The target is a growth inhibitor from unclassified Halobacteriales: MVARHCCGTRGDRGLRRVARGRRREGVALAPYERGDVVWHPAPFRDGGRPYVILSDDDHPFYGEEYVAIGVTTTERKRAVALTPETWDEGGSPKPSWASPWYILTVKHATISDRLGLITPETTNEIATKVAKLIGVDTSSE

The starting binder is a nanobody (VHH): QVQLQESGGGLVQAGGSLRLSCAVSGIAISKANLYWYRQAPGKQRELVAIIPIGGGTYYADSAKGRFTISRDNTKNTVYLQMDNLKPEDTAVYYCNANKGFNEYWGQGTQVTVSS

A model of the two together, with the target as the first chain:
């Protein structure tokens, strides 16, 4: 028996070989990637909403946990709009905004499904705004 | 230029089954999140089933265990298998596809369940 949870860090190549969309017991077999938009916990449940995955395979628990940003349907100052042009795949049924202050860790097993993928450019914009909110100076004012 | 056309509705006795189809043109359904909605007379349109691009299937409580959403990417068609139908399932059923935040709707197909 190898160490628990080492599967997410057992060399990146193993996790990347699983075809996207494969599932077991309602849970995706492949890790979610930076820029994926996922439901957490589930549709039709109180508190369910989309989240943008910001972390990648540098996360110490990649494949098991993710840093994610909540998506809402309310336009707010400093939120990042998710326009039709920001979606490489899938989408959301309503105009949506990624809220950089809505940061959390999401466990792989609690994600019900993937709704889409946003562009690297938009993902980086979200990450920059998150960094500013938690005290990292990203401006060269 | 995106078009969705539902078919397969009709009159059925309680306990019966129907299979709805939604033929889609103008977008690949493999790139969209896919939905079935229904609207009963005098009621608000309600979401019945979802199949997101990730491939899971999700149902409103009223549909769980009786309805099955599926898709055939080669035919670019979405299905709703409805079993053990009840009079309260009587409604116009609408197919919906979402890409970006654009929503595309069919014109609906009538399902009538007699007691």
């Amino acid at each position: 028996m190898v160490a628990r949870h080492c599967c997410g860090t057992r060399g990146d190549r193993g996790l990347r070989r699983v075809a996207r969309g494969r599932r077991r017991e309602g849970v995706a077999l492949a890790p979610y990637e930076r820029g994926d938009v996922v439901w957490h916990p589930a549709p039709f449940r109180d508190g369910g909403r989309p989240y943008v995955i910001l972390s990648d395979d540098d996360h110490p628990f990649y494949g098991e946990e993710y840093v994610a940003i909540g998506v809402t349907t309310t336009e707010r100052k400093r939120a990042v709009a998710l326009t039709p042009e920001t979606w490489d795949e899938g989408g959301s049924p309503k105009p949506s905004w990624a809220s950089p202050w809505y940061i959390l860790t999401v466990k792989h097993a609690t994600i019900s499904d993937r709704l889409g993928l946003i562009t690297p450019e938009t993902t980086n914009e979200i990450a920059t705004k998150v960094a500013k909110l938690i005290g990292v100076d990203t401006s060269s004012e | 230029q995106v078009q969705l056309q539902e078919s397969g509705g009709g009159l059925v006795q309680a306990g019966g089954s129907l299979r709805l189809s939604c033929a889609v043109s103008g977008i690949a359904i493999s790139k969209a999140n896919l939905y079935w909605y229904r609207q009963a007379p005098g009621k608000q349109r309600e979401l019945v089933a979802i199949i997101p691009i990730g491939g899971g299937t999700y149902y409103a409580d009223s549909a769980k265990g009786r309805f099955t959403i599926s898709r055939d990417n080669t035919k670019n068609t979405v299905y709703l298998q409805m079993d053990n139908l009840k009079p309260e399932d009587t409604a116009v059923y609408y197919c919906n596809a979402n890409k970006g935040f654009n929503e595309y709707w069919g014109q609906g197909t009538q399902v009538t369940v007699s007691s």

The site consists mostly of loops, along with a target strand running from Ser112 to Gly116. The binder's CDR2 lies against that strand and beside target Pro43 and Phe44. CDR1 and CDR3 meet the target loop around Gly90 to Pro95, and CDR3 also reaches target Thr83 and Pro84. Residues are numbered sequentially along each chain, with no antibody numbering scheme.

Every structure and binding effect described here is computed, and none has been measured. Each round makes substitutions in the working design, which is at first the starting nanobody and is replaced only when a variant is predicted to bind better.

Would the Asn33Asp variant be expected to bind the target less well than the working design? Yes, weaker binding is predicted. Asn33, in CDR1, hydrogen-bonds to the backbone of target Gly91 and Leu115 and rests against Leu115, linking the loop and the strand. The variant cannot be placed reliably on the target. Aspartate has nearly the same shape, but it is charged and cannot donate a hydrogen bond, so the amide probably matters here. Asn33 stays.

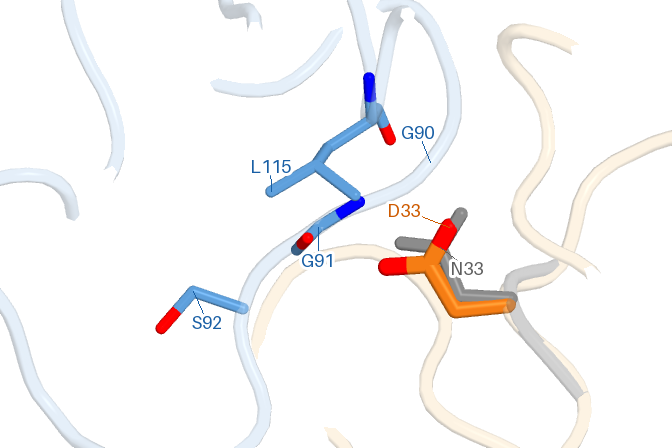
Asn33Asp laid onto the earlier design's pose near target Gly91 and Leu115, with the old side chain in gray, the new one in orange and target residues in blue. Each close-up shows one of several predicted models, with close polar atoms joined by dashes; the text goes by what most predictions agree on, which may be fewer bonds.

Consider Gly54Leu. Does it raise, lower, or preserve predicted binding to the target? It is predicted to lower binding greatly, and is discarded. Gly54, in CDR2, forms a main-chain hydrogen bond with the backbone of target Arg114, whereas the leucine variant has no dependable modelled position. Glycine allows close approach and backbone angles that other residues resist, and a side chain here may interfere with either.

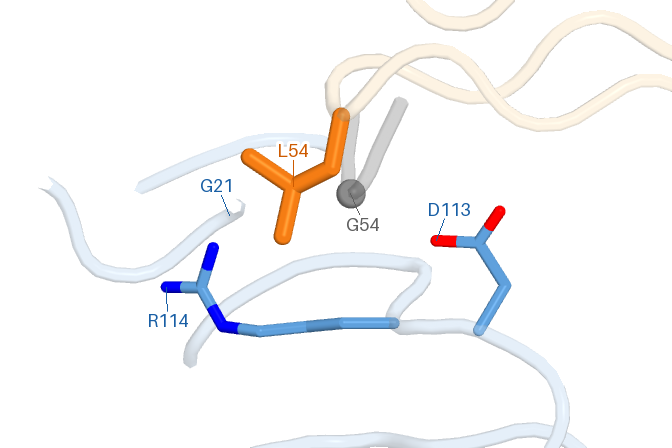
Gly54Leu with target Gly21, Asp113 and Arg114.

Does the Gly56Leu variant enhance computed binding to the target? No, it is expected to reduce binding. Leucine keeps the hydrogen bond from this CDR2 backbone to target Asp113 and adds contact with target Gly26, Val27 and Asp113. Binder Gly55 also gains a bond to Asp113. However, binder Tyr58 loses its hydrogen bonds to target Arg23 and Asp113, along with its packing against Asp113. The added bulk seems to unsettle its neighbor, so Gly56 is retained.

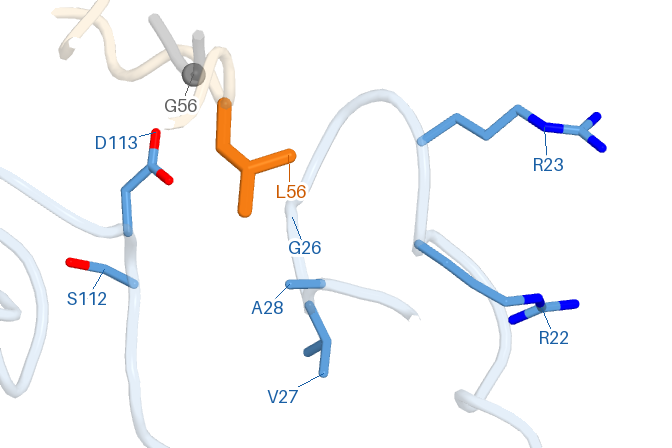
Gly56Leu with target Arg23, Gly26, Val27 and Asp113.

Should Tyr35Trp be expected to weaken binding? No, comparable binding is predicted. Tyr35, at the end of CDR1, only grazes target Pro93, while the larger indole settles against it. Meanwhile binder Ile53 loses contact with target Gly90 and Gly116. The gain and the loss may offset each other, and the working design is unchanged.

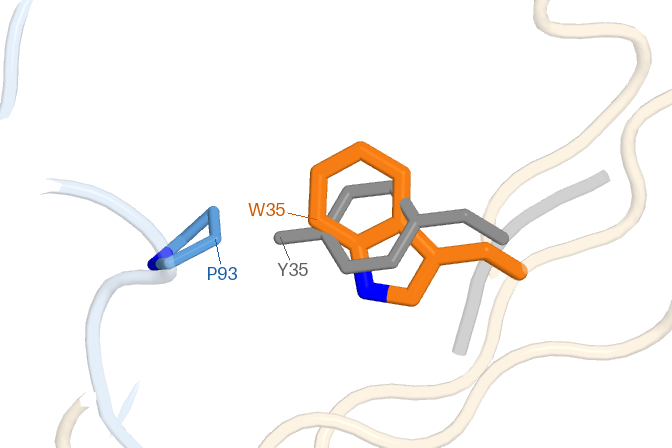
Tyr35Trp beside target Pro93.

Take Gly54Thr, Tyr58Met and Gly100Ser together. Do they raise, lower, or preserve modelled binding? The prediction is that they lower it sharply. Binder Tyr58 lies against target Pro43, Phe44, Ser112 and Asp113 and hydrogen-bonds to Arg23, Asp113 and the Ser112 backbone. Gly100, in CDR3, pairs its backbone with target Gly90 and Ser92. The variant yields no trustworthy complex and is dropped. Losing Gly54 is a plausible cause, given the leucine result, but the effects cannot be separated.

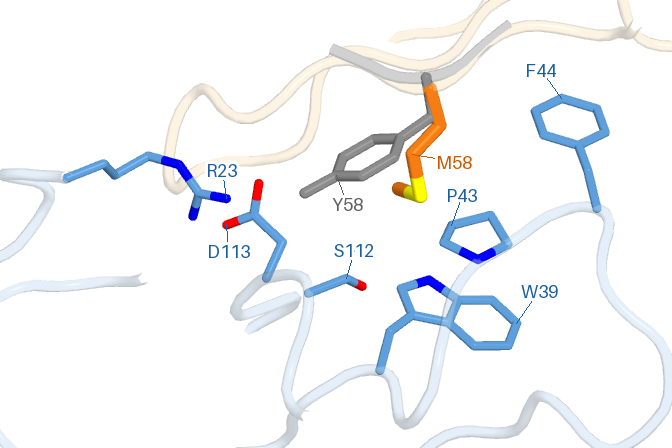
Tyr58Met laid onto the earlier design's pose among target Arg23, Pro43, Phe44, Ser112 and Asp113.

Is combining Asn33Phe, Pro52Leu and Phe101Gly predicted to enhance binding? No, computed binding is much weaker, and the set is not kept. Phenylalanine cannot make the side-chain hydrogen bonds of binder Asn33. Leucine replaces a rigid CDR2 proline that sits against target Asp113 and Leu115. Glycine removes a CDR3 ring that covers target Thr83, Pro84, Lys94 and Pro95. With no reliable placement of the variant, this round cannot show which substitution is responsible.

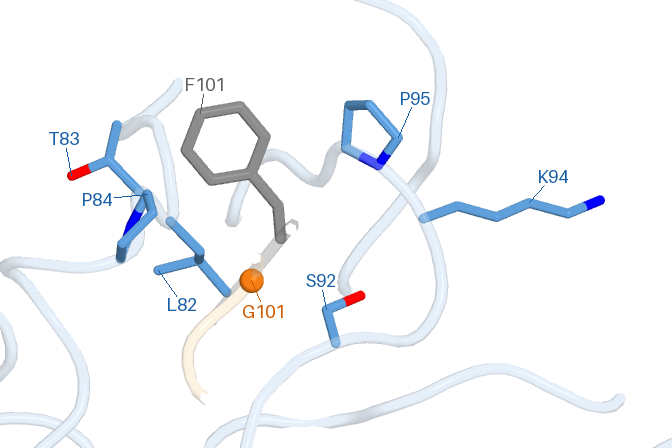
Phe101Gly with target Thr83, Pro84, Lys94 and Pro95.

Would a variant with Gly56Asn, Tyr59Trp and Asn98Leu be expected to bind less well? Yes, weaker binding is predicted. Binder Asn56 keeps the backbone bond to target Asp113 and adds bonds to the backbones of Gly26 and Ser112. Binder Trp59 meets target Val18, where tyrosine only brushed Phe44. In CDR3, Asn98 had touched target Gly91, Ser92 and Pro93 and hydrogen-bonded to the Ser92 backbone, but leucine merely leans on Ser92.

The binder also shifts, and its Asn33, Leu47 and Ile53 lose packing against target Leu115, Phe44 and Gly116, respectively. The new contacts apparently fail to make up for the disturbed fit, and none of these substitutions is carried forward.

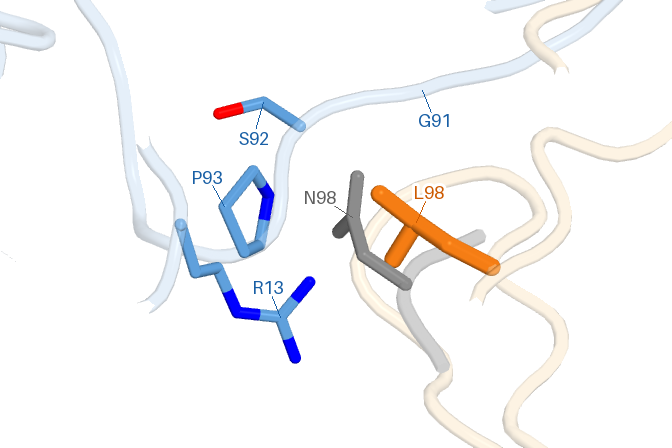
Asn98Leu with target Gly91, Ser92 and Pro93.

Consider Asn98Gln. Does it raise, lower, or preserve computed binding? It is predicted to preserve it. Glutamine keeps the hydrogen bond to the target Ser92 backbone and the contact with Ser92 and Pro93, although it loses Gly91, and binder Glu103 slips off Pro93. The longer amide seems able to do much the same job. With no clear gain, Asn98 remains.

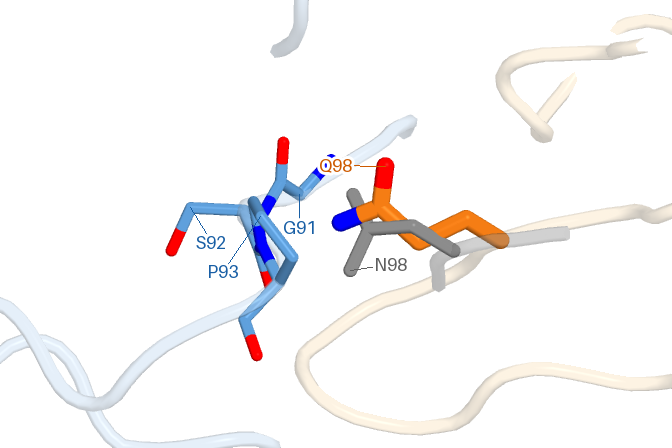
Asn98Gln beside target Gly91, Ser92 and Pro93.

Do Tyr58Val, Asn98Tyr and Asn102Lys together enhance modelled binding? No, a large reduction is predicted, and they are set aside. Valine is probably too short to span the patch that binder Tyr58 covers, from target Phe44 to Asp113. Tyrosine brings a bulky ring to the place where Asn98 meets the target loop, while Asn102, also in CDR3, has no lasting target contact to lose. The modelled complex is too uncertain to assign the damage.

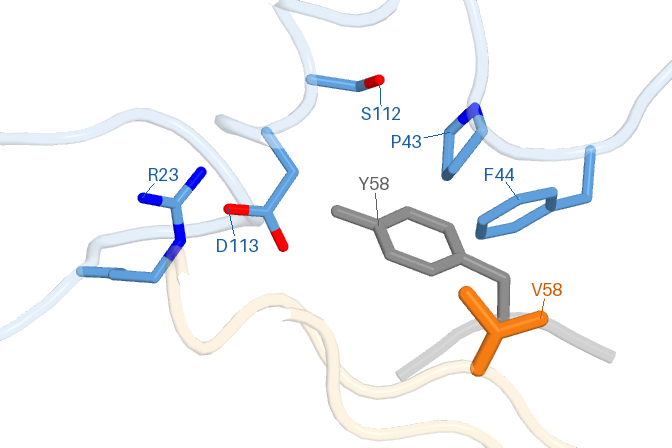
Tyr58Val with target Arg23, Pro43, Phe44, Ser112 and Asp113.

Would the Ile53Val variant be expected to bind less well? No, better binding is predicted. Isoleucine at this CDR2 position touches target Glu89, Gly90, Arg114, Leu115 and Gly116, while valine keeps Arg114 and Leu115. Binder Leu47 and Tyr58 also lose contact with target Phe44 and Pro43, respectively. These losses do not explain the gain, though a shorter hydrophobic side chain may fit more easily between loop and strand. Val53 enters the working design.

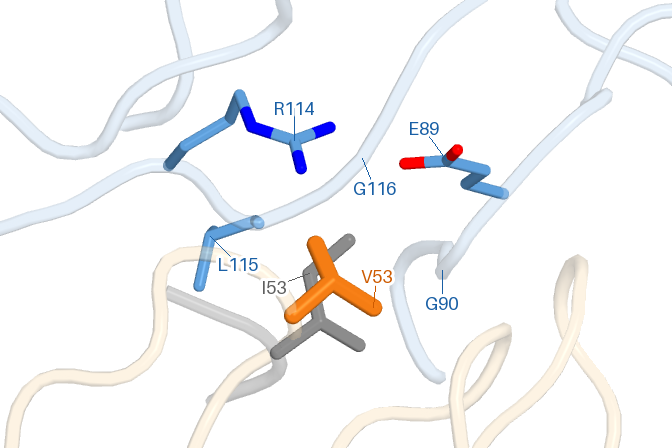
Ile53Val with target Glu89, Gly90, Arg114, Leu115 and Gly116.

Consider Asn98Ser, Lys99Tyr and Gly100His, all in CDR3. Are they expected to raise, lower, or preserve binding? They lower predicted binding considerably and are not adopted. Binder Ser98 touches target Gly91 but no longer packs against Ser92, and Tyr99, like the lysine before it, makes only glancing contact. Binder His100 reaches target Asp88 and bonds to its backbone, keeping the main-chain bond to Gly90 but losing the one to Ser92. Despite some added packing elsewhere, binder Val53 leaves target Arg114 and Phe101 leaves Lys94. A looser hold on target Ser92 may contribute, but no substitution is isolated.

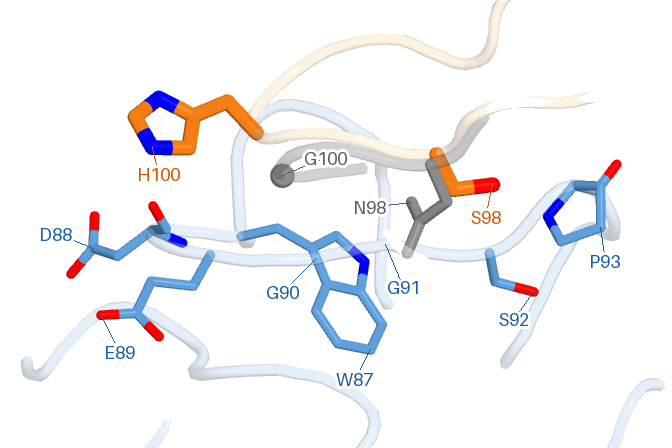
Gly100His and Asn98Ser near target Asp88, Gly90, Gly91 and Ser92, with the old binder laid onto the new pose.

Is the Gly100Asn variant predicted to enhance binding? No, computed binding is essentially unaltered. Asparagine retains the main-chain bonds to target Gly90 and Ser92 and nestles against Pro84 and Trp87, while binder Asn98 loses contact with target Gly91. There appears to be room for a modest side chain, but it brings no clear benefit, so Gly100 stays.

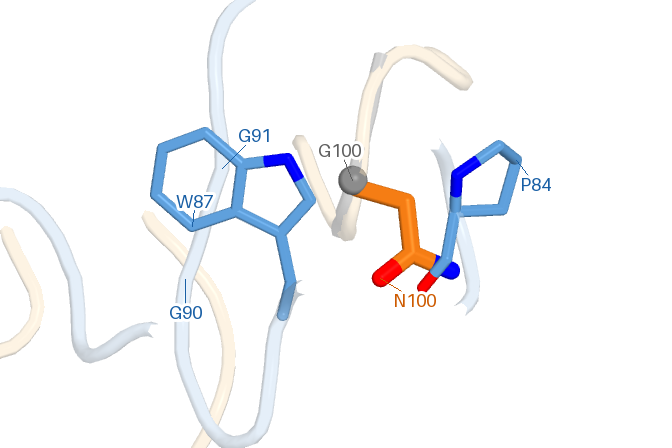
Gly100Asn with target Pro84, Trp87, Gly90 and Gly91.

Should Gly100His on its own be expected to weaken binding? Yes, much weaker binding is predicted. Where glycine pairs with the backbone of target Gly90 and Ser92, the histidine variant cannot be positioned with any certainty. Since asparagine is tolerated, the larger, rigid ring may be more than this space accepts. It could also account for much of the loss in the earlier CDR3 combination, and it is rejected.

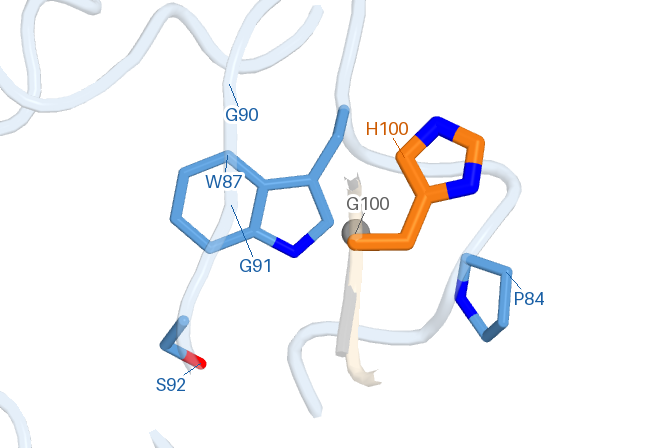
Gly100His with target Pro84, Trp87, Gly90 and Ser92.

Consider Phe101Gly alone. Does it raise, lower, or preserve modelled binding? It is predicted to raise it. In the working design, the ring lies against target Pro84, Lys94 and Pro95, whereas glycine only skims Gly91 and Ser92. Binder Asn98 also loses contact with target Gly91, and Gly100 loses its bond to Ser92. The contacts do not account for the improvement, though the ring may have been an awkward fit. The result suggests that the earlier loss with Asn33Phe and Pro52Leu owed more to those substitutions. Gly101 joins Val53 in the working design.

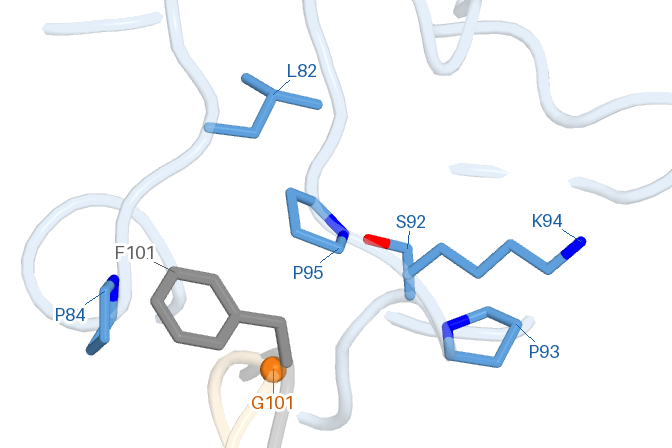
Phe101Gly with target Pro84, Ser92, Lys94 and Pro95.

Is a variant with Tyr35Arg, Val53Thr and Glu103Ile expected to bind more strongly? No, its predicted binding falls steeply, so the working design stands. Binder Tyr35 and CDR3 residue Glu103 have only light contact with target Pro93, and their replacements add a positive charge and remove a negative one. Threonine matches the shape of binder Val53 but places a hydroxyl where a nonpolar group meets target Arg114 and Leu115. No credible complex emerges, and any of the substitutions could be the cause.

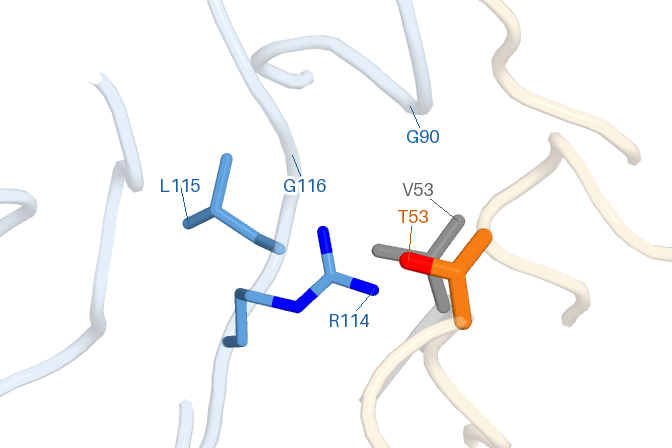
Val53Thr laid onto the earlier design's pose beside target Gly90, Arg114, Leu115 and Gly116.

Would Ala32Ser, Tyr58Phe and Gly101Met together be expected to weaken binding? No, stronger binding is predicted. In CDR1, Ser32 makes no persistent contact, where alanine just brushed target Gly90. Binder Phe58 gives up the tyrosine's hydrogen bonds but still covers target Pro43, Phe44 and Asp113 and also rests on Ser112, which suggests that the ring matters more than the hydroxyl. Binder Met101 reaches target Thr83, Pro84 and Pro95, perhaps because a flexible chain adapts to this surface better than a ring.

Elsewhere, binder Gly55 gains a bond to target Asp113 and Gly100 recovers its bond to Ser92. Binder Asn98 regains target Gly91 but loses its bond to Ser92. The credit belongs to the set as a whole, and all three enter the working design.

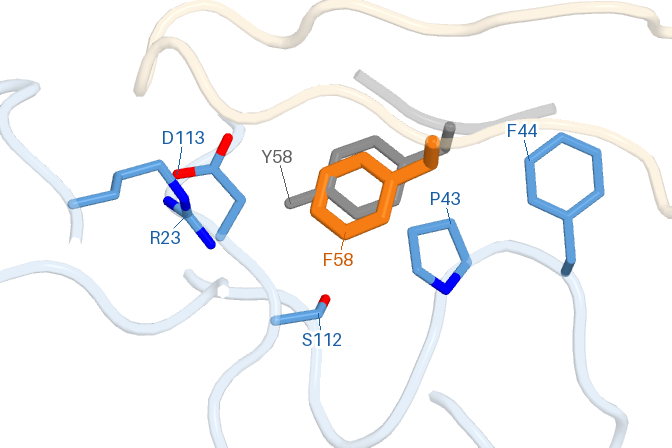
Tyr58Phe with target Arg23, Pro43, Phe44, Ser112 and Asp113.

Consider Gly100Asp. Does it raise, lower, or preserve predicted binding? It is expected to preserve it. Like asparagine, aspartate keeps the main-chain bonds to target Gly90 and Ser92 and fits against Pro84 and Trp87. Binder Lys99 gains a bond to the target Trp87 backbone and contact with Gly90. A compact side chain again seems acceptable, even when charged, but offers no clear advantage, and glycine is kept.

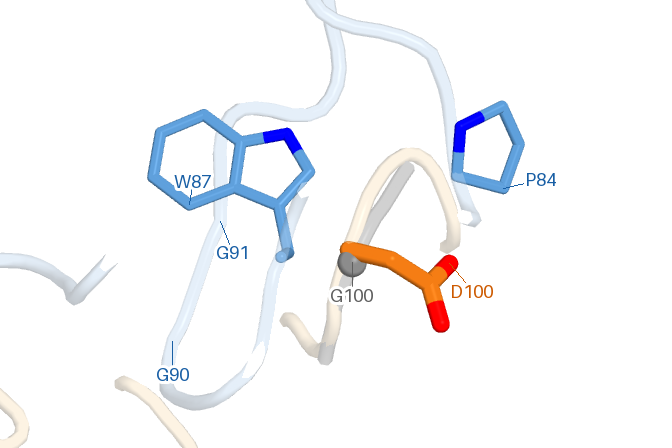
Gly100Asp with target Pro84, Trp87, Gly90 and Gly91.

Is the Asn98Tyr variant expected to enhance binding? No, it greatly reduces predicted binding and is left behind. Asparagine touches target Gly91 and Pro93, but tyrosine keeps only Pro93, and binder Val53 loses contact with target Arg114. These changes look small for so large an effect. Since glutamine was tolerated, the likely inference is that a slim amide suits this loop and a broad ring does not.

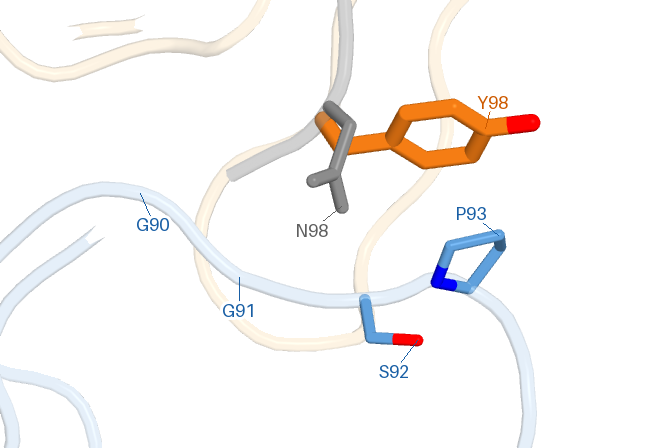
Asn98Tyr with target Gly90, Gly91, Ser92 and Pro93.

The best design overall carries Ala32Ser, Ile53Val, Tyr58Phe and Phe101Met. It is predicted to bind far better than the starting nanobody, and its interface is modelled with confidence.

Its sequence is: QVQLQESGGGLVQAGGSLRLSCAVSGIAISKSNLYWYRQAPGKQRELVAIIPVGGGTFYADSAKGRFTISRDNTKNTVYLQMDNLKPEDTAVYYCNANKGMNEYWGQGTQVTVSS

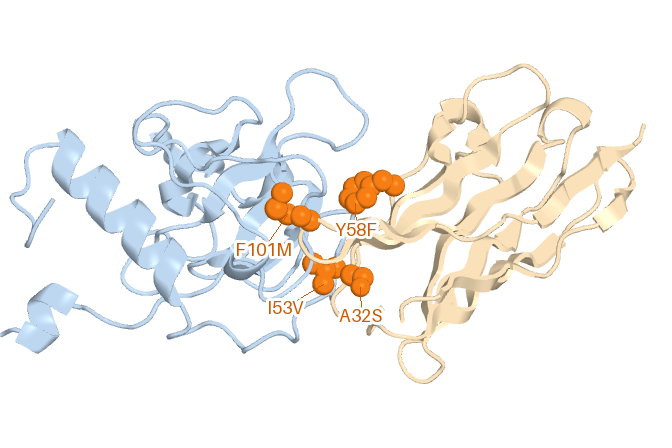
The whole final complex, with the target in pale blue, the binder in pale orange and the side chains that differ from the start as orange spheres.

Against this target, the predictions favor a close fit built on backbone hydrogen bonds. Binder Gly54, Gly55 and Gly56 hold the target strand at Asp113 and Arg114, binder Lys31 and Gly100 hold the target loop at Gly90 and Ser92, and the neutral amide of binder Asn33 bridges the two. Binder positions 54 and 56 do best as glycine. Position 100 accepts glycine, asparagine or aspartate, and position 98 accepts asparagine or glutamine.

Around this core, the favored binder has a small hydrophobic valine at 53 against target Leu115, and an aromatic ring at 58 that covers target Pro43 and shares Phe44 with binder Leu47 and Ile50. At binder position 101, glycine is preferred to phenylalanine, and methionine serves in the best combination. The predictions argue against aspartate at 33, bulk at 54 or 56, tyrosine at 98 and histidine at 100, and against assuming that extra contacts mean tighter predicted binding.